An arginine stands on a helix of the target, next to a tyrosine and a few steps from a pair of small alanines. The target was the UPF0235 protein D3870_02840 from Pseudomonadota, possibly one domain of it, and the binder was a nanobody of 115 residues.

Target sequence: MESPRLPNEAWCTPLPNGIRLAVQITPNAKKSEVIGVLGEALKIKLQAQPIEGRANEALVRYLAALFGVPKGAVTITQGLANRRKTVEITAHGVTMDGARQVLMPSGRE

Starting nanobody: QVQLQESGGGLVQPGGSLRLSCAASGSVSSILSMGWYRQPPGKQREWVATIARAGFKNYADSVKGRFAISRDNAKNTVYLQMNDLKPEDTAVYYCNAKGPGGESWGQGTQVTVSS

Every structure and every shift in binding described here came from a computer model of the interface, not from measurement. Residues are numbered straight along each chain, not by an antibody scheme. Each round was built on the incumbent, the best design up to that point, and judged against it. The first incumbent was the starting nanobody, which the model could not place on the target with confidence.

Round 1 changed Phe56 to His in CDR2, where no contacts could yet be assigned. The change was predicted to make the binder bind the target worse. The smaller, more polar ring left the placement uncertain, so no contact explained the decline, and Phe56 stayed.

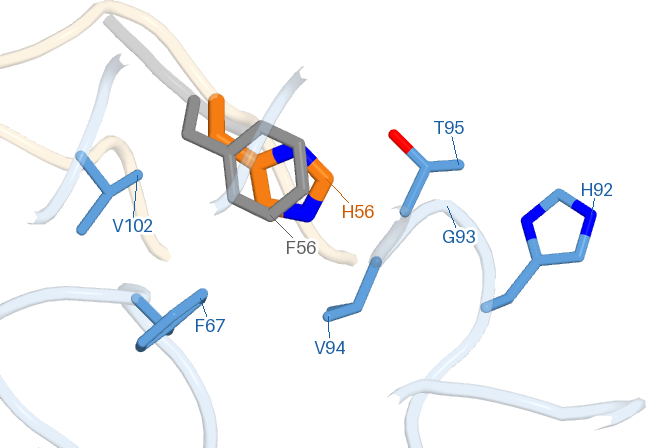
Phe56 to His, with the old side chain in gray, the new one in orange and target residues, including Phe67, His92 and Val102, in blue. Each close-up shows one of several predicted models, with close polar atoms joined by dashes; the text goes by what most predictions agree on, which may be fewer bonds.

Round 2 changed Pro100 to Gln in CDR3, again with no known partner. The binder was expected to bind about as readily as before. Trading the rigid ring for a flexible amide did not settle its position, and the incumbent stood.

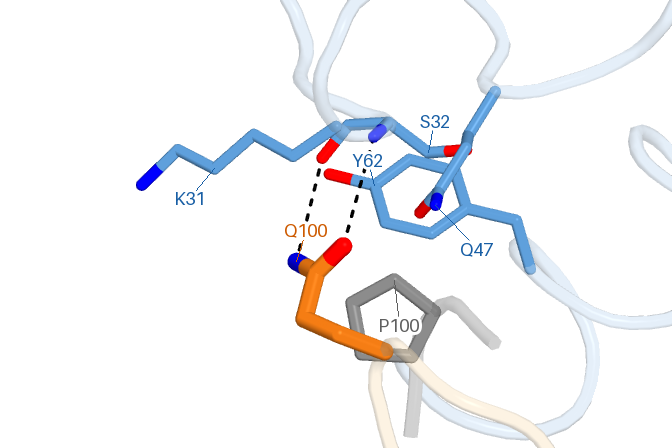
Pro100 to Gln, with the target's Lys31, Ser32, Gln47 and Tyr62.

Round 3 paired Ala52 to Ile in CDR2 with Gly102 to Tyr in CDR3, two small residues without assignable contacts. Together the changes destabilized the modelled complex. Both added bulk, but with no reliable structure neither could be singled out, and both were dropped.

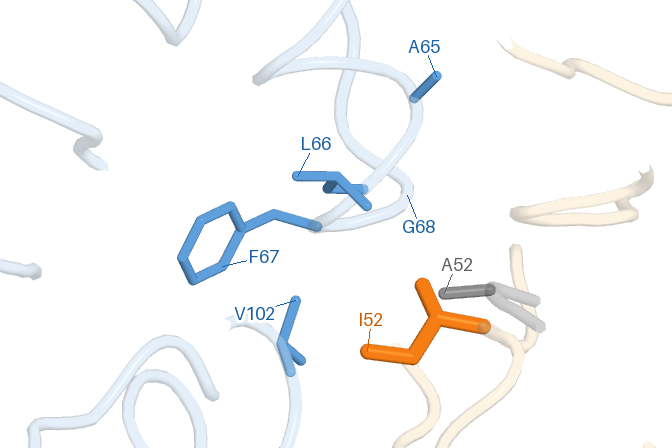
Ala52 to Ile, with the target's Ala65, Leu66, Phe67 and Gly68.

Round 4 combined Ser33 to Gln in CDR1, Asn58 to Thr in CDR2 and Pro100 to Gln, none at a position with established contacts. Predicted binding was worse, and the set was discarded. The placement remained unresolved. Since Gln100 alone had made little difference, suspicion fell on the other two changes.

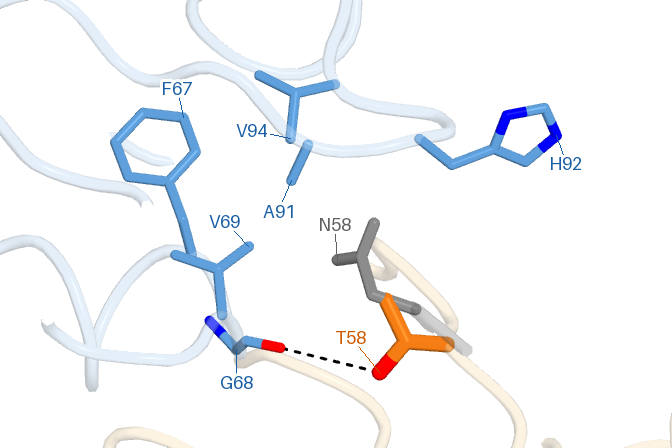
Asn58 to Thr, with the target's Phe67, Gly68, Val69 and His92.

Round 5 changed Ala54 to Arg in CDR2, where the alanine had no identifiable partner. The binder was now predicted to bind far more readily, and it became the incumbent. Arg54 hydrogen-bonded to the backbone of the target's Gln101 and lay against Pro105. Backbone carbonyls near the end of a helix are good partners for a guanidinium group, and the long side chain probably supplied an anchor that alanine could not.

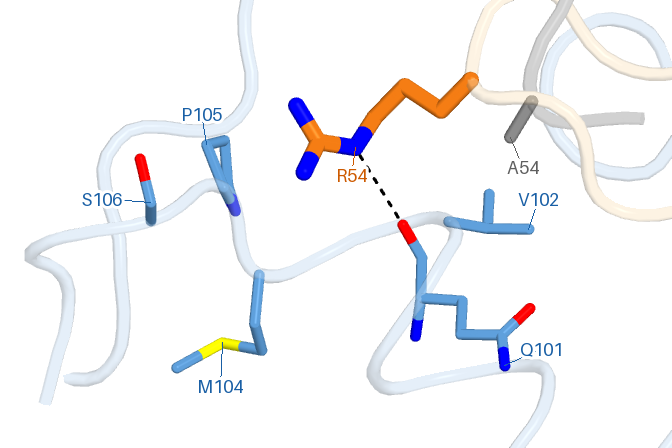
Ala54 to Arg, with the target's Gln101, Val102 and Pro105.

Round 6 changed Ala52 to Thr, at a position that only grazed the target's Leu66. This stabilized the computed complex and was carried forward. Thr52 rested against the target's Phe67, suggesting that a modest branched side chain closed a small gap.

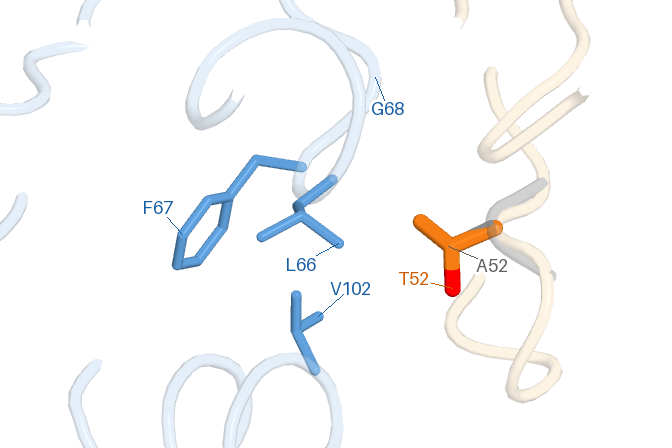
Ala52 to Thr, with the target's Leu66, Phe67 and Gly68.

Round 7 changed Gly102 to Ser, where the glycine just brushed the target's Arg61. The model had the binder binding far worse, so the glycine stayed. Ser102 found no lasting partner, and the binder's Pro100 lost its backbone hydrogen bond to Arg61. In this version of CDR3, the loop may have needed glycine's freedom to present that backbone.

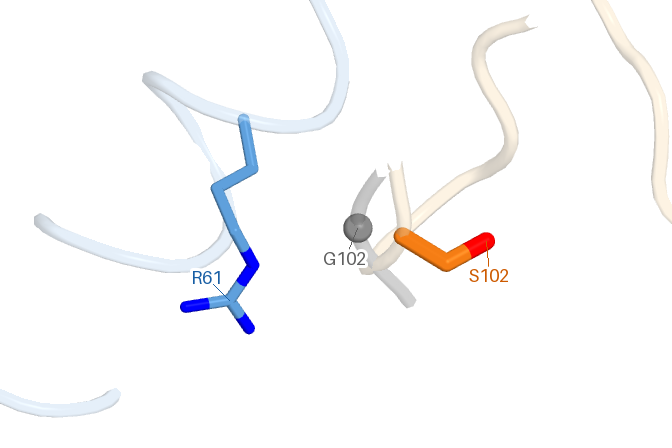
Gly102 to Ser, with the target's Arg61.

Round 8 changed the neighboring Gly101 to Val; this glycine also made only glancing contact with the target's Arg61. The binder was expected to bind far less readily, and the incumbent held. The model could no longer place it reliably, perhaps because the loop, as it then lay, could not accommodate a branched residue.

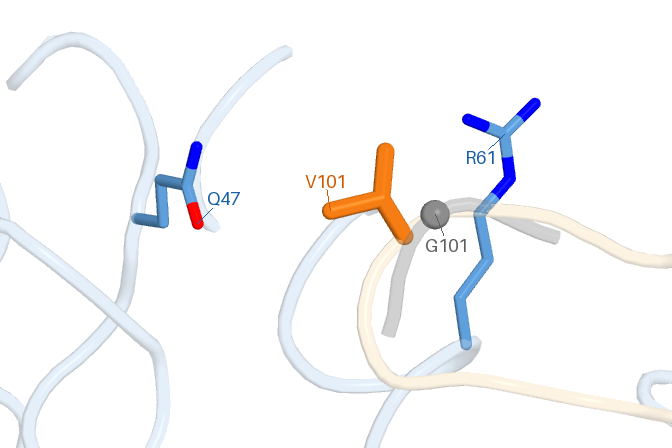
Gly101 to Val, with the target's Gln47 and Arg61.

Round 9 joined Lys98 to Leu with Gly101 to Val, both in CDR3. The lysine had lain against the target's Ala65, Gly68 and Val69, while the glycine skimmed Arg61. The pair stabilized the predicted complex and became the incumbent. Leu98 nestled against the target's Arg61, Ala64, Ala65 and Lys71, and Val101 reached Gln47.

The wider interface shifted too. The binder's Ser33 swapped a hydrogen bond to the backbone of the target's Ala65 for packing on that residue, framework Trp47 met the target's Pro70, and Arg54 renewed its backbone bond to Gln101. The binder's Thr50 lost a backbone bond to Gly68, and Thr52 left Phe67. Since Val101 alone had fared so poorly, Leu98 evidently made it acceptable, probably by seating an uncharged side chain on the alanines between two positive target residues.

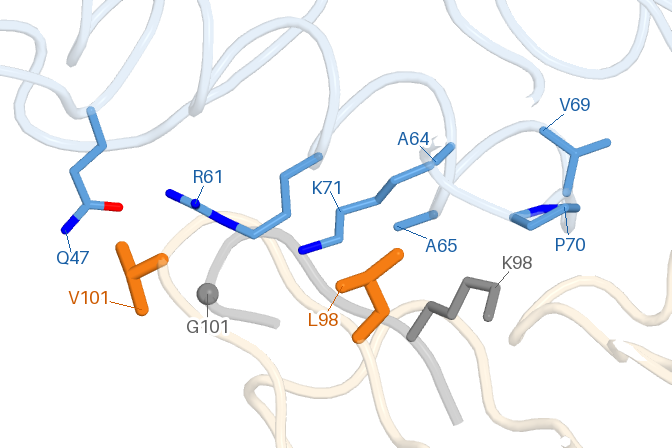
Lys98 to Leu and Gly101 to Val, with the target's Gln47, Arg61, Ala64, Ala65 and Lys71.

Round 10 combined Leu32 to Phe and Ser33 to Ile in CDR1 with Glu103 to Met in CDR3. Leu32 had touched the target's Tyr62 and Ala65, Ser33 had touched Ala65, and Glu103 had formed a salt bridge with Lys71. Predicted binding was far worse, and the set was dropped. No dependable placement survived. Crowding against the helix, removal of the charge pair or both could have been responsible.

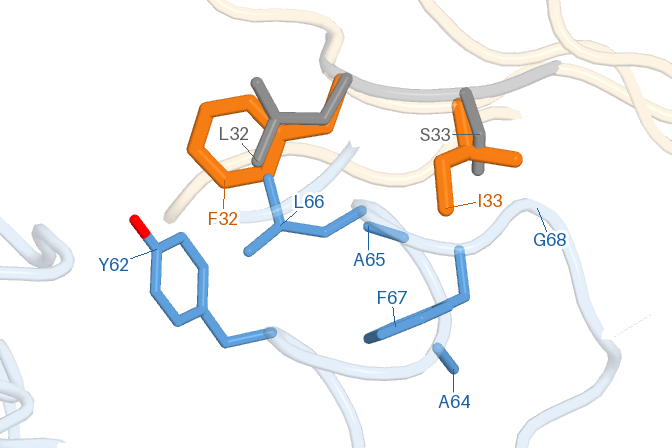
Leu32 to Phe and Ser33 to Ile, laid onto the earlier design's pose, with the target's Tyr62, Ala65 and Leu66.

Round 11 paired Lys57 to Leu in CDR2 with Pro100 to Ala. The lysine had no regular partner, and the proline's backbone hydrogen-bonded to the target's Arg61. The binder was expected to bind much as before, leaving the incumbent in place. Leu57 likewise touched nothing consistently, and Ala100 kept the bond, as a backbone interaction might allow, although Leu98 slipped off Arg61.

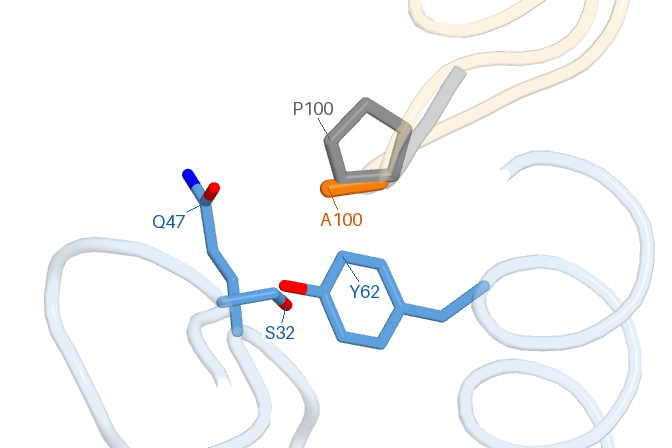
Pro100 to Ala, with the target's Ser32, Gln47 and Tyr62.

Round 12 paired Ser33 to Ala with Arg54 to Asp. The serine had sat against the target's Ala65, while the arginine bonded to the backbone of Gln101 and Val102 and leaned on Pro105. The changes greatly destabilized the modelled complex and were not kept. Ala33 preserved its contact and Pro100 gained one with the target's Gln47, but Asp54 held on to nothing. That pointed to position 54 as the likelier cause, since a short carboxylate cannot donate hydrogen bonds to carbonyls.

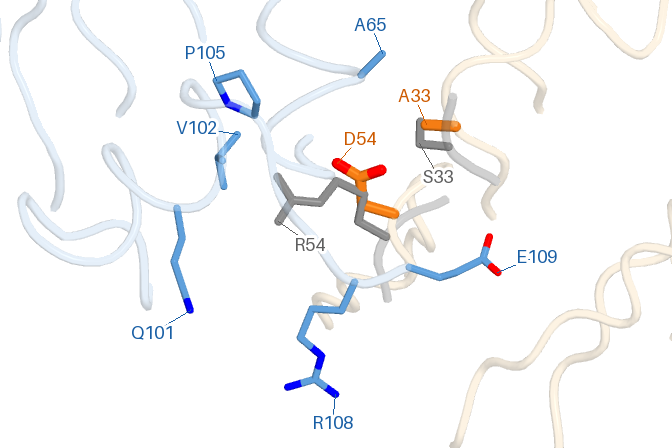
Arg54 to Asp and Ser33 to Ala, with the target's Ala65, Gln101, Val102 and Pro105.

Round 13 combined Arg53 to Lys in CDR2 with Pro100 to Ala. Arg53 had no persistent contact, and Pro100 made its backbone bond to the target's Arg61. Predicted binding was little different, and the incumbent remained. Lys53 kept the charge and stayed unengaged, while Ala100 again retained the bond, suggesting that the proline ring was dispensable.

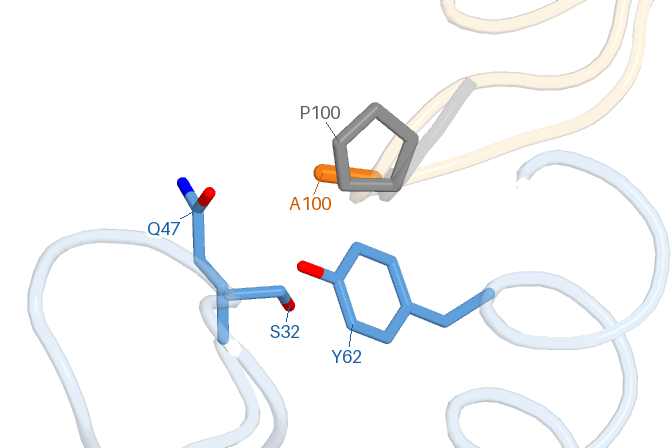
Pro100 to Ala, shown beside target residues Ser32, Gln47 and Tyr62.

Round 14 paired Leu32 to Phe with Leu98 to Asn. The first leucine had covered the target's Tyr62 and Ala65, and the second Arg61, Ala64, Ala65 and Lys71. The binder was predicted to bind far less readily, so both leucines stayed. Its position became uncertain. A larger ring and a polar amide could each have spoiled the greasy fit around Ala65, but their effects could not be separated.

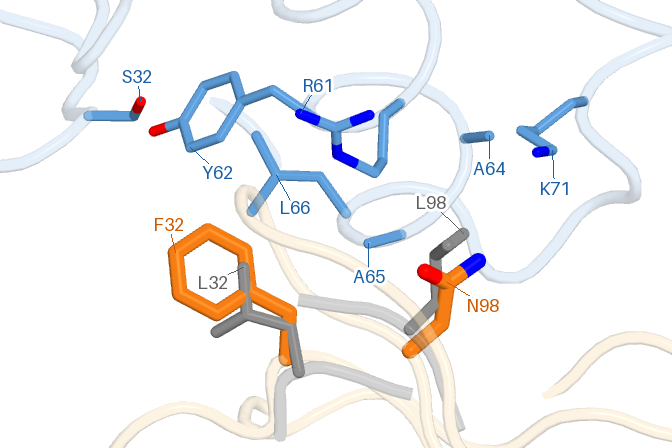
Leu32 to Phe and Leu98 to Asn, with the target's Arg61, Tyr62, Ala64, Ala65 and Lys71.

Round 15 changed Ser33 to Gly, removing a side chain that rested on the target's Ala65. This destabilized the computed complex, and the serine was retained. Gly33 scarcely reached Ala65, Leu32 lost that contact, and Leu98 came off Arg61. The binder's Pro100 replaced Val101 against the target's Gln47, while Val101 gained a backbone bond to Arg61. A small side chain at 33 seemed to help seat both loops.

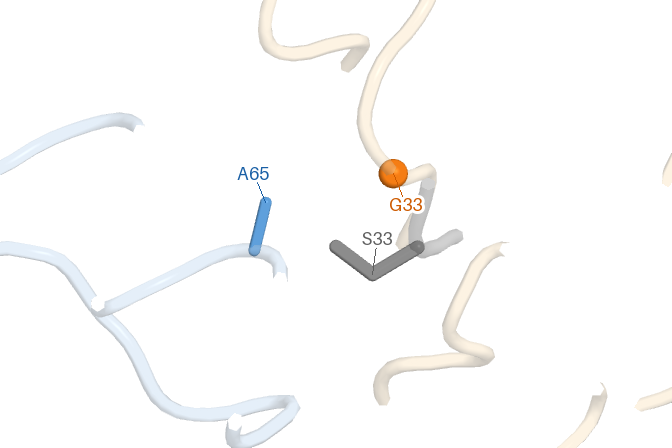
Ser33 to Gly, with the target's Ala65.

Round 16 combined Arg54 to Asp with Glu103 to Ala. Arg54 had engaged the target's Gln101, Val102 and Pro105, and Glu103 had paired with Lys71. The model expected far worse binding, and neither change was kept. The binder could not be placed with confidence, plausibly because polar anchors on two different loops were removed at once.

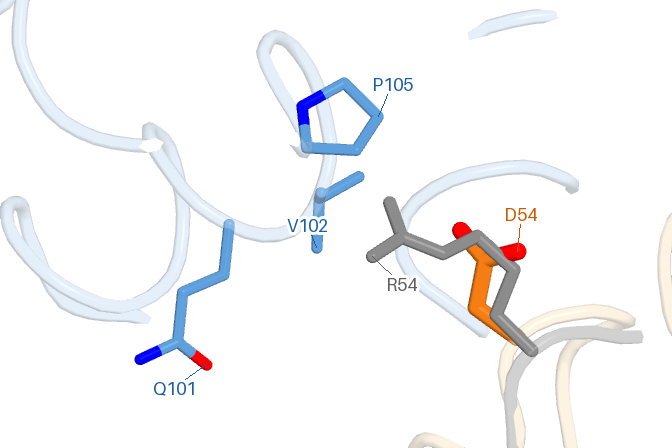
Arg54 to Asp, laid onto the earlier design's pose, with the target's Gln101, Val102 and Pro105.

Round 17 changed Phe56 to Leu, where the ring had lain on the target's Gln101 and Val102. The binder was predicted to bind about as before, so the incumbent kept Phe56. Leu56 settled against the target's Phe67 instead, and one hydrophobic contact apparently made up for the other.

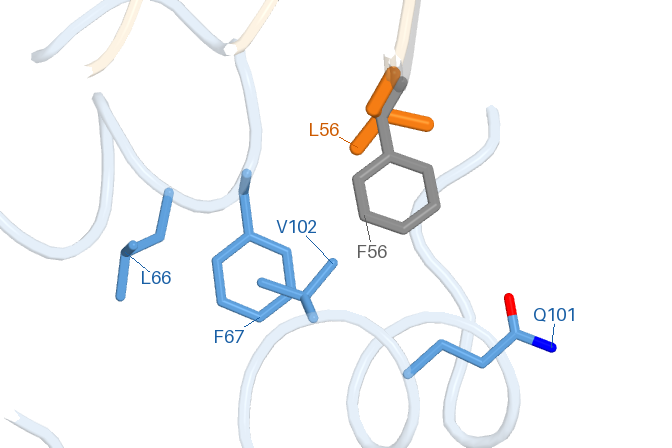
Phe56 to Leu, with the target's Leu66, Phe67, Gln101 and Val102.

Round 18 combined Lys57 to Leu, Gly99 to Thr and Gly102 to Ser. Lys57 had no steady partner, Gly99 bonded through its backbone to the target's Arg61, and Gly102 grazed that same arginine. The set stabilized the modelled complex and became the incumbent. Contacts at all three positions were essentially unchanged, so they did not explain the gain. Replacing two glycines might have stiffened CDR3 in a useful shape. Ser102, so costly in round 7, was tolerated in this altered loop, though no single change could be credited.

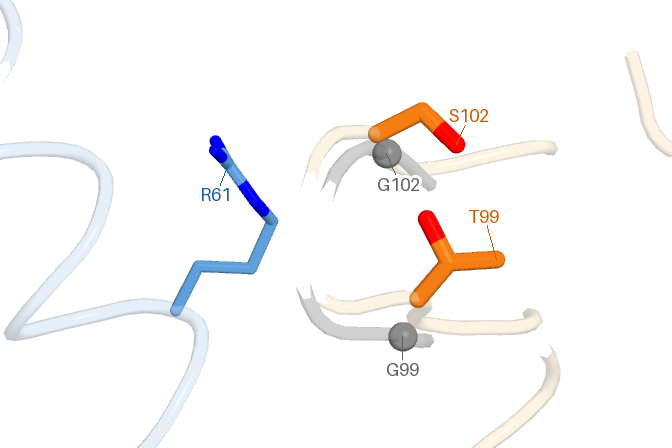
Gly99 to Thr and Gly102 to Ser, with the target's Arg61.

Round 19 paired Leu98 to Arg with Val101 to Leu. Leu98 had sat on the target's Arg61, Ala64 and Ala65, and Val101 on Gln47. Predicted binding was far worse, and the pair was dropped. Arg98 kept only Ala65 of those partners and bonded to the backbone of Val69, while Thr99 lost its bond to Arg61. Leu101 still met Gln47, and Leu32 gained the target's Leu66. The likelier trouble was a positive charge near the target's Arg61 and Lys71, consistent with the earlier gain when Lys98 was replaced.

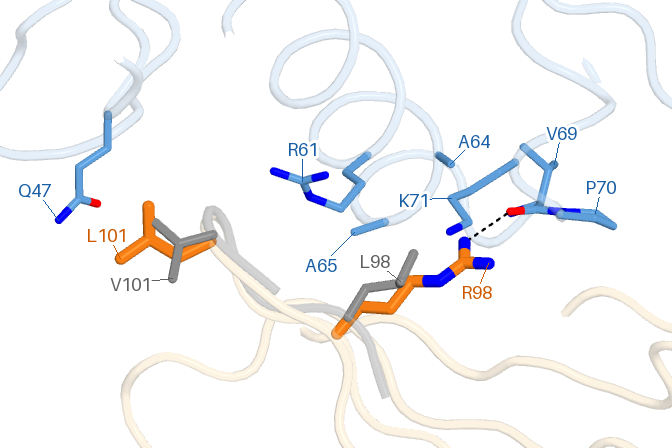
Leu98 to Arg and Val101 to Leu, with the target's Gln47, Arg61, Ala65, Val69 and Lys71.

The best design overall was the one from round 18. It carried Ala52 to Thr, Ala54 to Arg, Lys57 to Leu, Lys98 to Leu, Gly99 to Thr, Gly101 to Val and Gly102 to Ser. It was predicted to bind far better than the start, with a confidently modelled interface.

Final nanobody: QVQLQESGGGLVQPGGSLRLSCAASGSVSSILSMGWYRQPPGKQREWVATITRRGFLNYADSVKGRFAISRDNAKNTVYLQMNDLKPEDTAVYYCNALTPVSESWGQGTQVTVSS

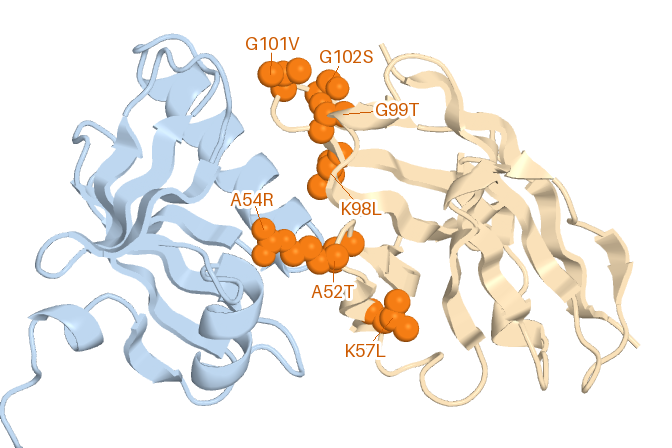
The whole final complex, with the target in pale blue, the binder in pale orange and the side chains that differ from the start as orange spheres.

For this target, the predictions favored a close, largely nonpolar fit over the helix bearing Ala64 and Ala65, supplied by leucines at binder positions 32 and 98 and a small residue, though not glycine, at 33. Around it, the binder's Thr99 and Pro100 offered their backbone to the target's Arg61, Val101 met Gln47, and the acidic Glu103 paired with Lys71. Along the adjoining target loop, framework Tyr37 and Trp47 covered Pro70, Thr50 rested on Gly68, and Asn58 bonded to the backbone of Phe67 and Gly68.

In CDR2, the predictions favored a hydrophobic residue at 56, either Phe or Leu, a threonine over alanine at 52 when that was tested, and above all arginine at 54. In the final model Arg54 lay on the target's Pro105 near the like-charged Arg108, without its earlier backbone bonds, so its value probably lay in reach and packing more than in charge attraction. Binder positions 53, 57 and 100 tolerated the substitutions tried.

The predictions disfavored designs with aspartate at 54, a polar or positive residue at 98, extra bulk at 32 and 33, or no acid at 103, although these were all judged alongside other changes. The CDR3 glycines called for particular care, because the same replacement could be very costly in one loop sequence and part of a predicted improvement in another.